# Substitutions in a minibinder against a Rhodobacterales antibiotic biosynthesis monooxygenase

The target was an antibiotic biosynthesis monooxygenase from Rhodobacterales. Its binding site comprised a helix, a β-strand and the loop joining them. All structures and binding effects described here were computed, and none was measured.

Target sequence: MQLLIRFDTNDRAAFREAYDAAREDRDQAGLTQLQLWEEAETPDRVWALYGVSDEDRARGWLTRTAALAPHVRDHETHFLATATAP

Starting binder sequence (76 residues): SSVIDIVPDIARNIAAVQPPDGRRMTVTTGGTRFRAEVRDRKITFTLTVNGREFVKTATFDTAEEVARELAAEARQ

Structure prediction before any mutation:
């Protein structure tokens, strides 16, 4: 299980400071950061990819972050399963 | 645990924070997409379940109740 998030920020530097400060909260939600990207040609857009160890805790984290994420104008979240051959 | 299950909790948290106009969020998994947008100090919720779209508008005071109604309609 993986989680892919697009953050459209108001201020990428301020977003990044707040994001880094919230690492412990993500760790407690069972989220392991696998990637963090800044979009090359879309200013203030950041993508994050996480491994998810516990879907219910990740959903609880989303309910808090959706309302409380500082410096975010918009975000979009996708829960992803690894494609595997049978 | 679909996205539908957390919709009322998201709405309650948005109402507690009262974000400024223009704040948006989207949560997607499988065939379900939930969107909230704050404008004119109201919240428009859009919930899409397998192509069926459900839309309601709430104030901050009614947000959780309206979101719960929206989720219930989408489960029918």
């Amino acid at each position: 299980m993986q989680l892919l998030i697009r953050f459209d920020t108001n201020d990428r530097a301020a977003f990044r400071e707040a994001y880094d400060a919230a690492r412990e909260d993500r760790d407690q939600a069972g989220l392991t950061q696998l990637q963090l990207w800044e979009e090359a040609e879309t200013p203030d857009r950041v993508w994050a990819l996480y491994g998810v160890s516990d879907e219910d805790r990740a959903r609880g984290w989303l309910t808090r972050t959706a309302a409380l994420a500082p410096h975010v104008r918009d975000h979009e979240t996708h829960f992803l399963a690894t494609a595997t051959a049978p | 645990s679909s996205v539908i299950d957390i919709v009322p909790d998201i709405a309650r948290n948005i109402a507690a924070v009262q974000p400024p106009d223009g704040r948006r969020m989207t949560v997607t998994t499988g065939g379900t997409r939930f969107r909230a947008e704050v404008r004119d100090r109201k919240i428009t919720f859009t919930l899409t379940v397998n192509g069926r779209e459900f839309v309601k508008t709430a104030t901050f005071d009614t947000a959780e109740e309206v979101a719960r109604e929206l989720a219930a309609e989408a489960r029918q």

In the starting model, the binder's first helix laid I6, D9, I10, N13, I14 and V17 along the target between R59 and L68. Its first strand paired with target residues R73 to F79 through the backbones of binder R24, T26 and T28. Each variant was made from, and compared with, the best design up to that point, called the parent sequence. All substitutions were in the binder.

## S1D, I10M and V17L

The variant carrying S1D, I10M and V17L was a far poorer predicted binder than the starting sequence. Originally, binder S1 made a backbone hydrogen bond to target R59, while helix residues I10 and V17 rested on target T63 and A67/L68, respectively. The variant could not be placed reliably on the target. Bulkier helix side chains may have crowded the interface, but no substitution was isolated.

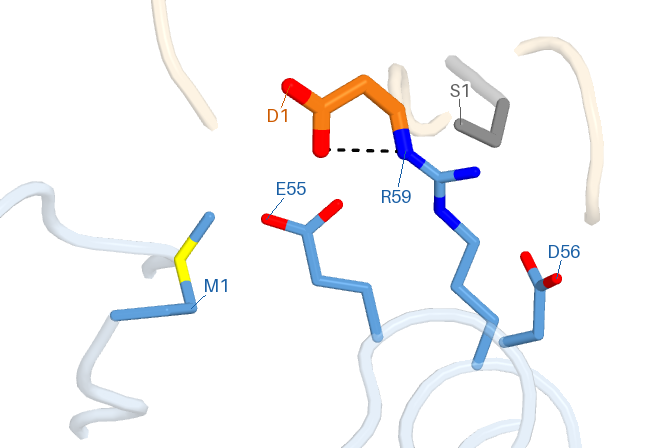
S1D is shown near target E55, D56 and R59, with the old side chain gray, the new one orange and target residues blue. Dashes in these pictures mark polar contacts in a single prediction; the discussion ignores those that don't recur across predictions.

## I6M and R23Y

With I6M and R23Y, the binder was predicted to bind much more tightly, and it became the parent sequence. In the helix, M6 kept isoleucine's contacts with target R59 and T63 and also reached L62 and F79. In the strand, R23 had lain against target V72 and R73 and hydrogen-bonded to the A66 and V72 backbones. Y23 instead nestled against target A66, A69 and H75 and hydrogen-bonded to H75. A neutral ring plausibly suited this alanine-rich patch, although the two substitutions were not separated.

Elsewhere, binder N13 moved its hydrogen bond from the backbone of target T63 to that of A66. Binder V17 exchanged target L68 for A66, P19 met target A69, and S1 lost its bond to target R59.

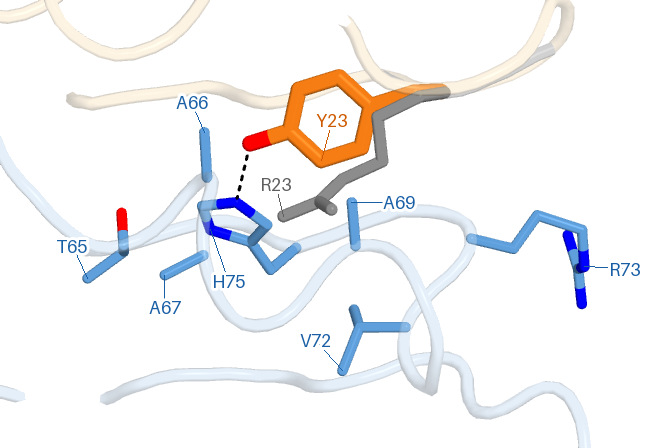
R23Y is shown with target A66, A69, V72, R73 and H75.

## S2N, M6F and D9E

Combining S2N, M6F and D9E in the helix gave a variant far inferior by the score. N2 lost serine's contact with target R59, F6 reached only R59 and T63, and E9 added a hydrogen bond to T63. Farther along, binder N13 shifted its hydrogen bonding from target A66 to T63, and V17 left target A67, suggesting that the helix sat differently.

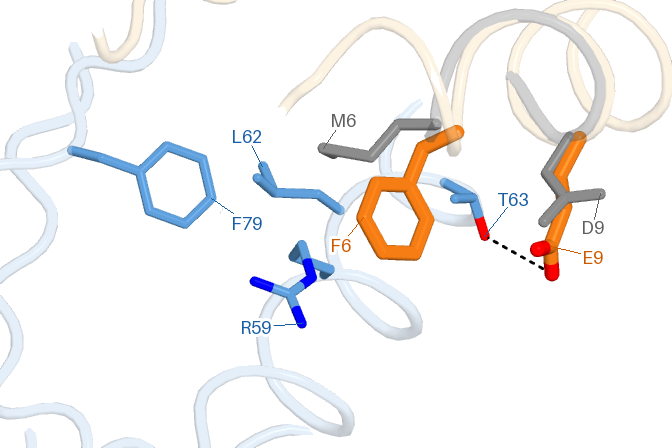
M6F and D9E are shown with target R59, L62, T63 and F79.

## N13Y

N13Y alone produced a much poorer predicted binder. The tyrosine touched target T63, R64, A66 and A67 but lacked asparagine's hydrogen bond to the A66 backbone, and binder V17 lost contact with target A67. A compact amide able to bond with the target's main chain probably fitted this helix position better than a large ring.

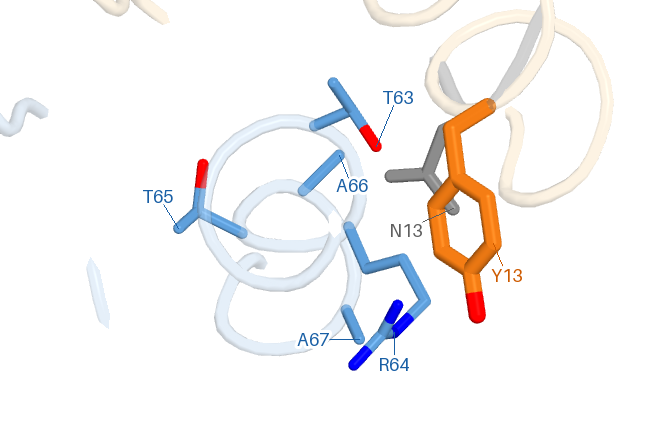
N13Y is shown beside target residues T63 to A67.

## M6L

M6L left predicted binding essentially unchanged, and methionine was retained. Leucine contacted target R59 and T63 but not L62 or F79. Those extra contacts therefore appeared dispensable, and their loss alone was unlikely to explain the result for the variant containing F6.

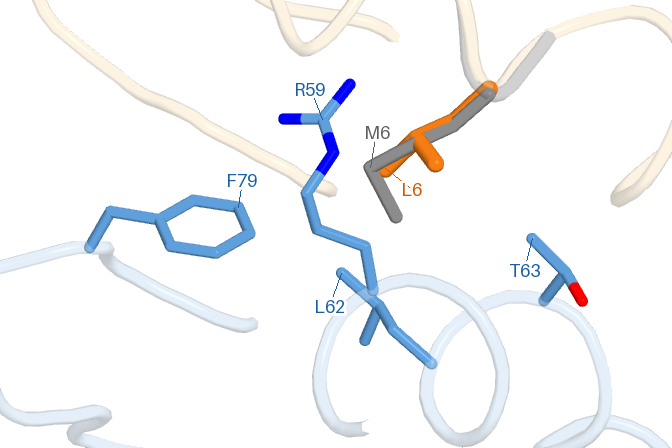
M6L is shown with target R59, L62, T63 and F79.

## M6Q, P19L and T28S

The M6Q, P19L and T28S variant was predicted to bind far more weakly, and modelling gave no dependable bound arrangement. It put a polar amide where M6 had met target L62 and F79, removed the rigid loop proline beside target A69, and placed a weaker strand former opposite target T77 and F79. Any of these could have contributed.

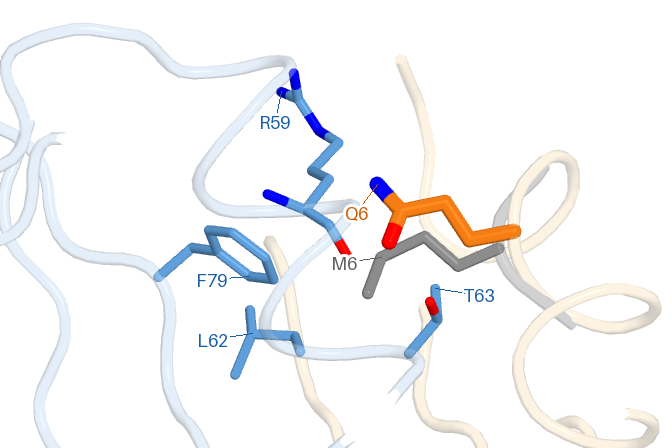
M6Q is shown near target R59, L62, T63 and F79, with the variant superimposed on the parent's pose.

## R35H

R35H, in the binder's second strand, was inferior by the score. Arginine had only grazed target D74, and histidine made no persistent target contact. Losing a positive charge near the aspartate may have mattered, but the contacts explained little.

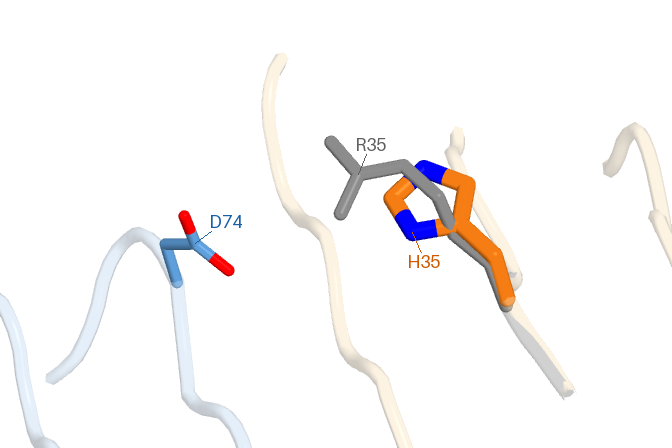
R35H is shown with target D74.

## V17M, Y23F and T28N

Together, V17M, Y23F and T28N made a far poorer predicted binder. Lacking the hydroxyl, F23 still touched target H75 but lost the hydrogen bond, as well as the contacts with A66 and A69. Binder M17 kept target A67 but not A66, and N13 again bonded to the target backbone at T63 instead of A66. N28 gained a hydrogen bond to target E76 and a contact with H78, which apparently did not offset the looser fit around A66.

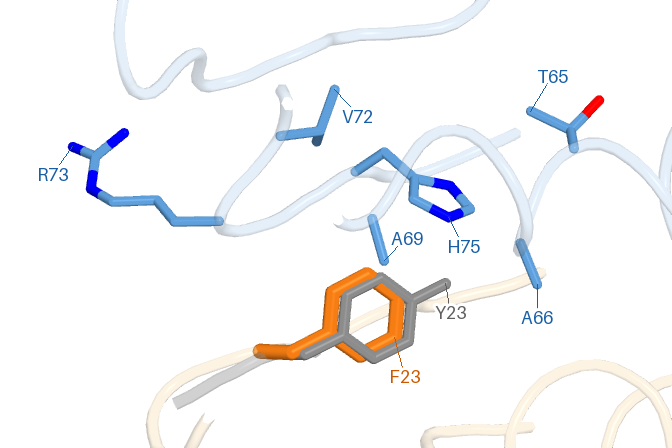
Y23F is shown with target A66, A69, V72 and H75.

## G22S, V27I and T28I

The variant with G22S, V27I and T28I was predicted to bind more tightly and became the parent sequence. Loop position 22 remained at the fringe of target R73, and I27 leaned on target F79 as valine had. I28 preserved the backbone bonds to target T77 and F79 while adding contacts with E76 and H78. Isoleucine favors strands and offers more nonpolar surface than valine or threonine, which may have helped at either position.

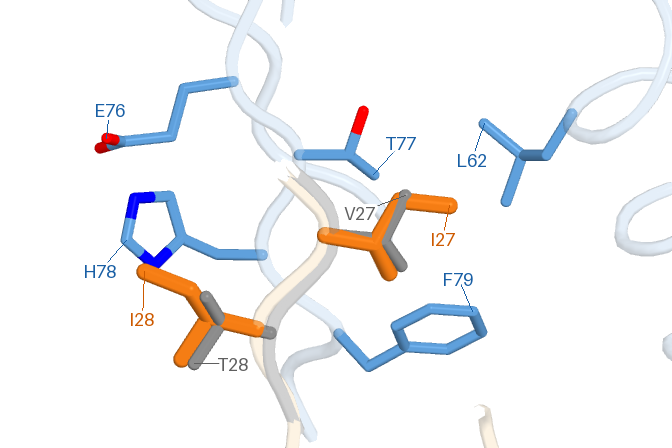
T28I and V27I are shown with target L62 and E76 to F79.

## P19N and I28Y

P19N with I28Y was inferior to the new parent sequence by the score. N19 gave up proline's contact with target A69, while Y28 kept the strand pairing and target H78 but lost E76. Binder I14 gained a contact with target A66, but N13 moved its hydrogen bond from there to T63. Either the loop or the strand change could have been responsible.

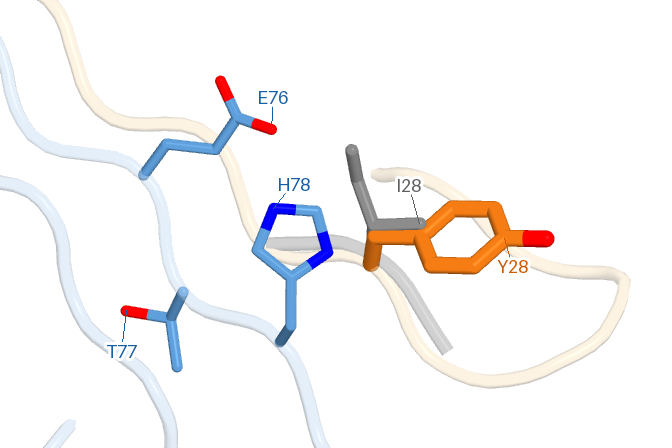
I28Y is shown with target E76, T77 and H78.

## S1F and R24K

S1F and R24K yielded a poorer predicted binder. At the binder's N terminus, F1 gained a contact with target R59. K24 retained the backbone bonds to target R73 and H75 and still touched D74, but did not reproduce arginine's salt bridge with it. Lysine's shorter reach was a possible cause, though its effect was not separated from that of F1.

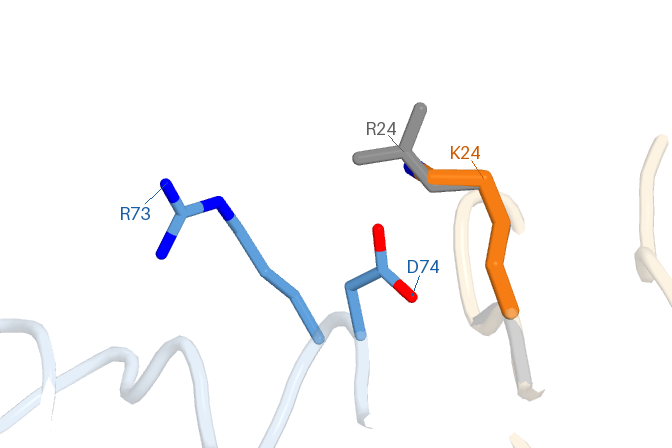
R24K is shown with target R73 and D74.

## S22G

The reversion S22G was about equal by the score, so serine stayed. Both residues made only glancing contact with target R73. The earlier gain thus probably came from V27I, T28I or both.

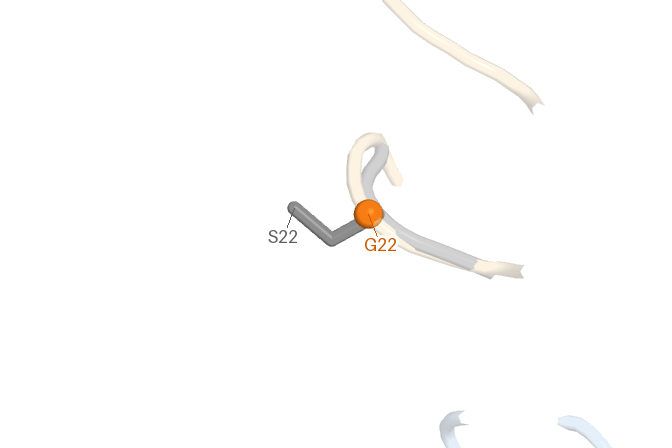
S22G is shown, with no target residue near enough to be drawn.

## R24M and I28V

The R24M and I28V variant was predicted to bind about as tightly as the parent sequence and was not carried forward. Both strand positions kept their backbone bonds, although V28 lost contact with target E76. Neutral M24 lay against target D74, and binder R35 took over the salt bridge, possibly compensating. A charge at position 24 was evidently not essential.

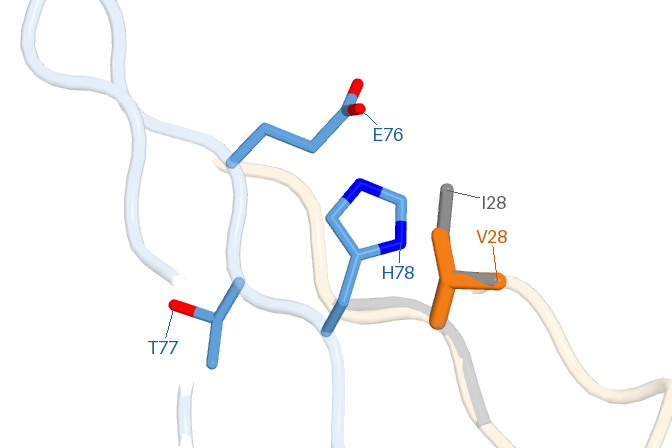
I28V is shown with target E76, T77 and H78.

## R24E and M25A

With R24E and M25A, the binder was predicted to bind much more weakly. No trustworthy model of the complex emerged. Glutamate would put a negative charge beside target D74, where arginine had formed a salt bridge, and alanine would remove most of the side chain that had covered target H75. Repulsion and lost packing were both plausible causes.

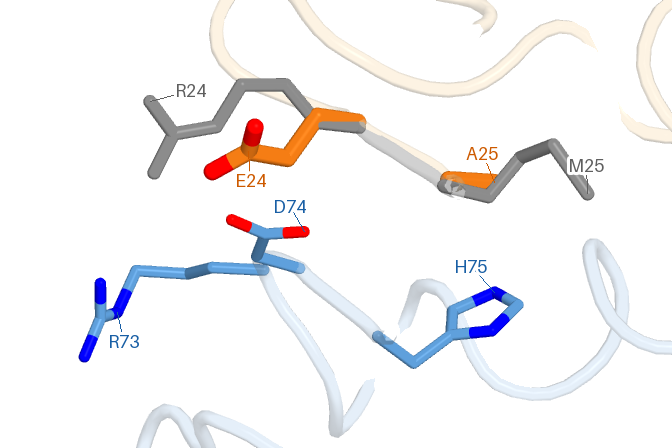
R24E and M25A are shown near target R73, D74 and H75, with the variant overlaid on the parent's pose.

## V17M and R24K

Pairing V17M with R24K gave a variant inferior by the score. M17 touched target A66 and A67 as valine had, but nearby binder P19 lost target A69. K24 again lacked the salt bridge to target D74, which binder R35 now supplied. Because the same handover had been tolerated with M24, disturbance of the loop by the longer M17 was a reasonable but untested explanation.

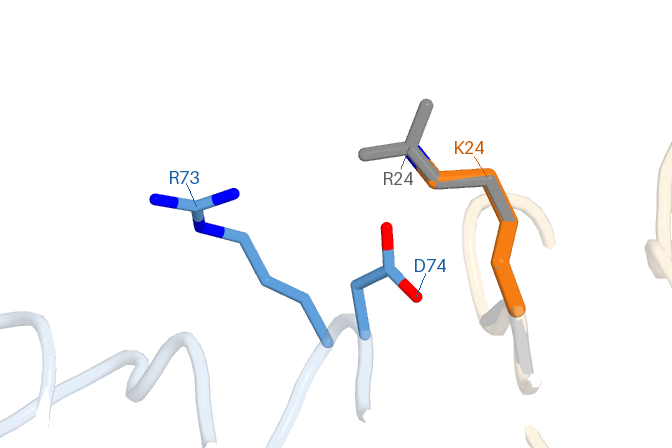
R24K is shown beside target R73 and D74.

## P19M

The single substitution P19M made a far poorer predicted binder. Methionine still contacted target A69, and binder R35 gained a salt bridge to target D74. However, binder N13 lost both its contact with target R64 and its hydrogen bond to A66. Proline restricts the backbone, so it may have held the loop and adjoining helix in a favorable position.

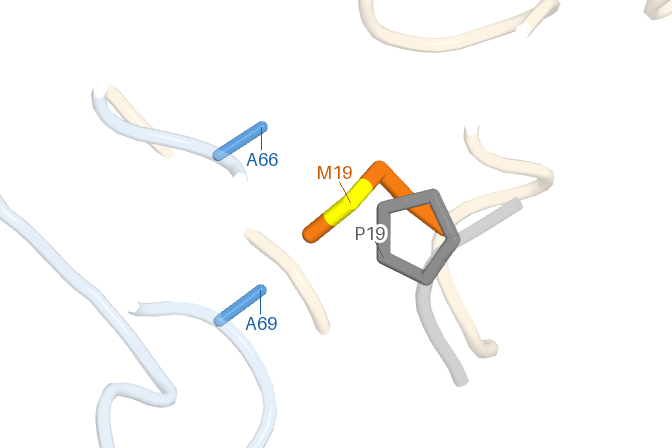
P19M is shown with target A66 and A69.

## T29E

T29E gave a better predicted binder and was retained. Glutamate kept this strand position's contact with target F79 and added a salt bridge to target R59. That attraction apparently outweighed the proximity of negatively charged target E55 and the loss of contact between binder I28 and target H78.

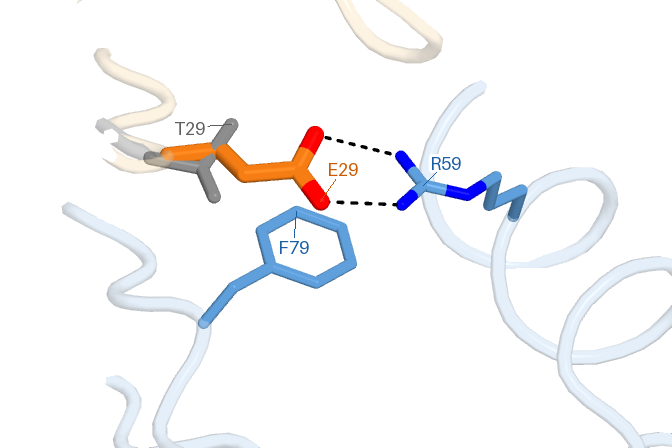
T29E is shown with target R59 and F79.

## The design with I6M, G22S, R23Y, V27I, T28I and T29E

The best design overall carried these six substitutions. It was predicted to bind far more tightly than the starting sequence, and its interface was modelled with confidence.

Final binder sequence: SSVIDMVPDIARNIAAVQPPDSYRMTIIEGGTRFRAEVRDRKITFTLTVNGREFVKTATFDTAEEVARELAAEARQ

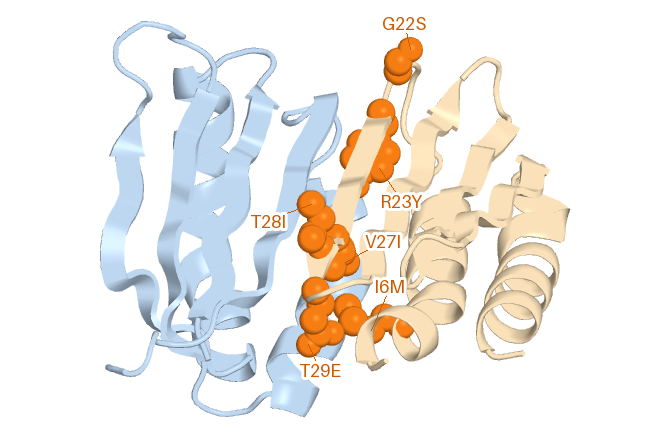
The final complex is shown with the target pale blue, the binder pale orange and side chains that differ from the start as orange spheres.

## What the predictions favored

Along the target strand, the predictions favored backbone pairing through binder positions 24, 26 and 28, supported by M25 against target H75 and β-branched, nonpolar residues at 27 and 28. Complementary charges flanked this pairing, with binder R24 facing target D74 and binder E29 facing target R59, although methionine was tolerated at 24 alongside V28.

Along the target helix and loop, they favored methionine or leucine at binder position 6, with D9 and I10 resting on target T63. Around target A66 to A69, the preferred binder residues were asparagine at 13 to bond with the backbone, a compact valine at 17, a rigid proline at 19, and tyrosine at 23 to hydrogen-bond with target H75.

Single substitutions argued against tyrosine at 13, methionine at 19 and histidine at 35. Larger residues at 17, phenylalanine or glutamine at 6, phenylalanine at 23, lysine or glutamate at 24, alanine at 25, and serine, asparagine or tyrosine at 28 were disfavored only in combinations, so the case for avoiding each was less certain.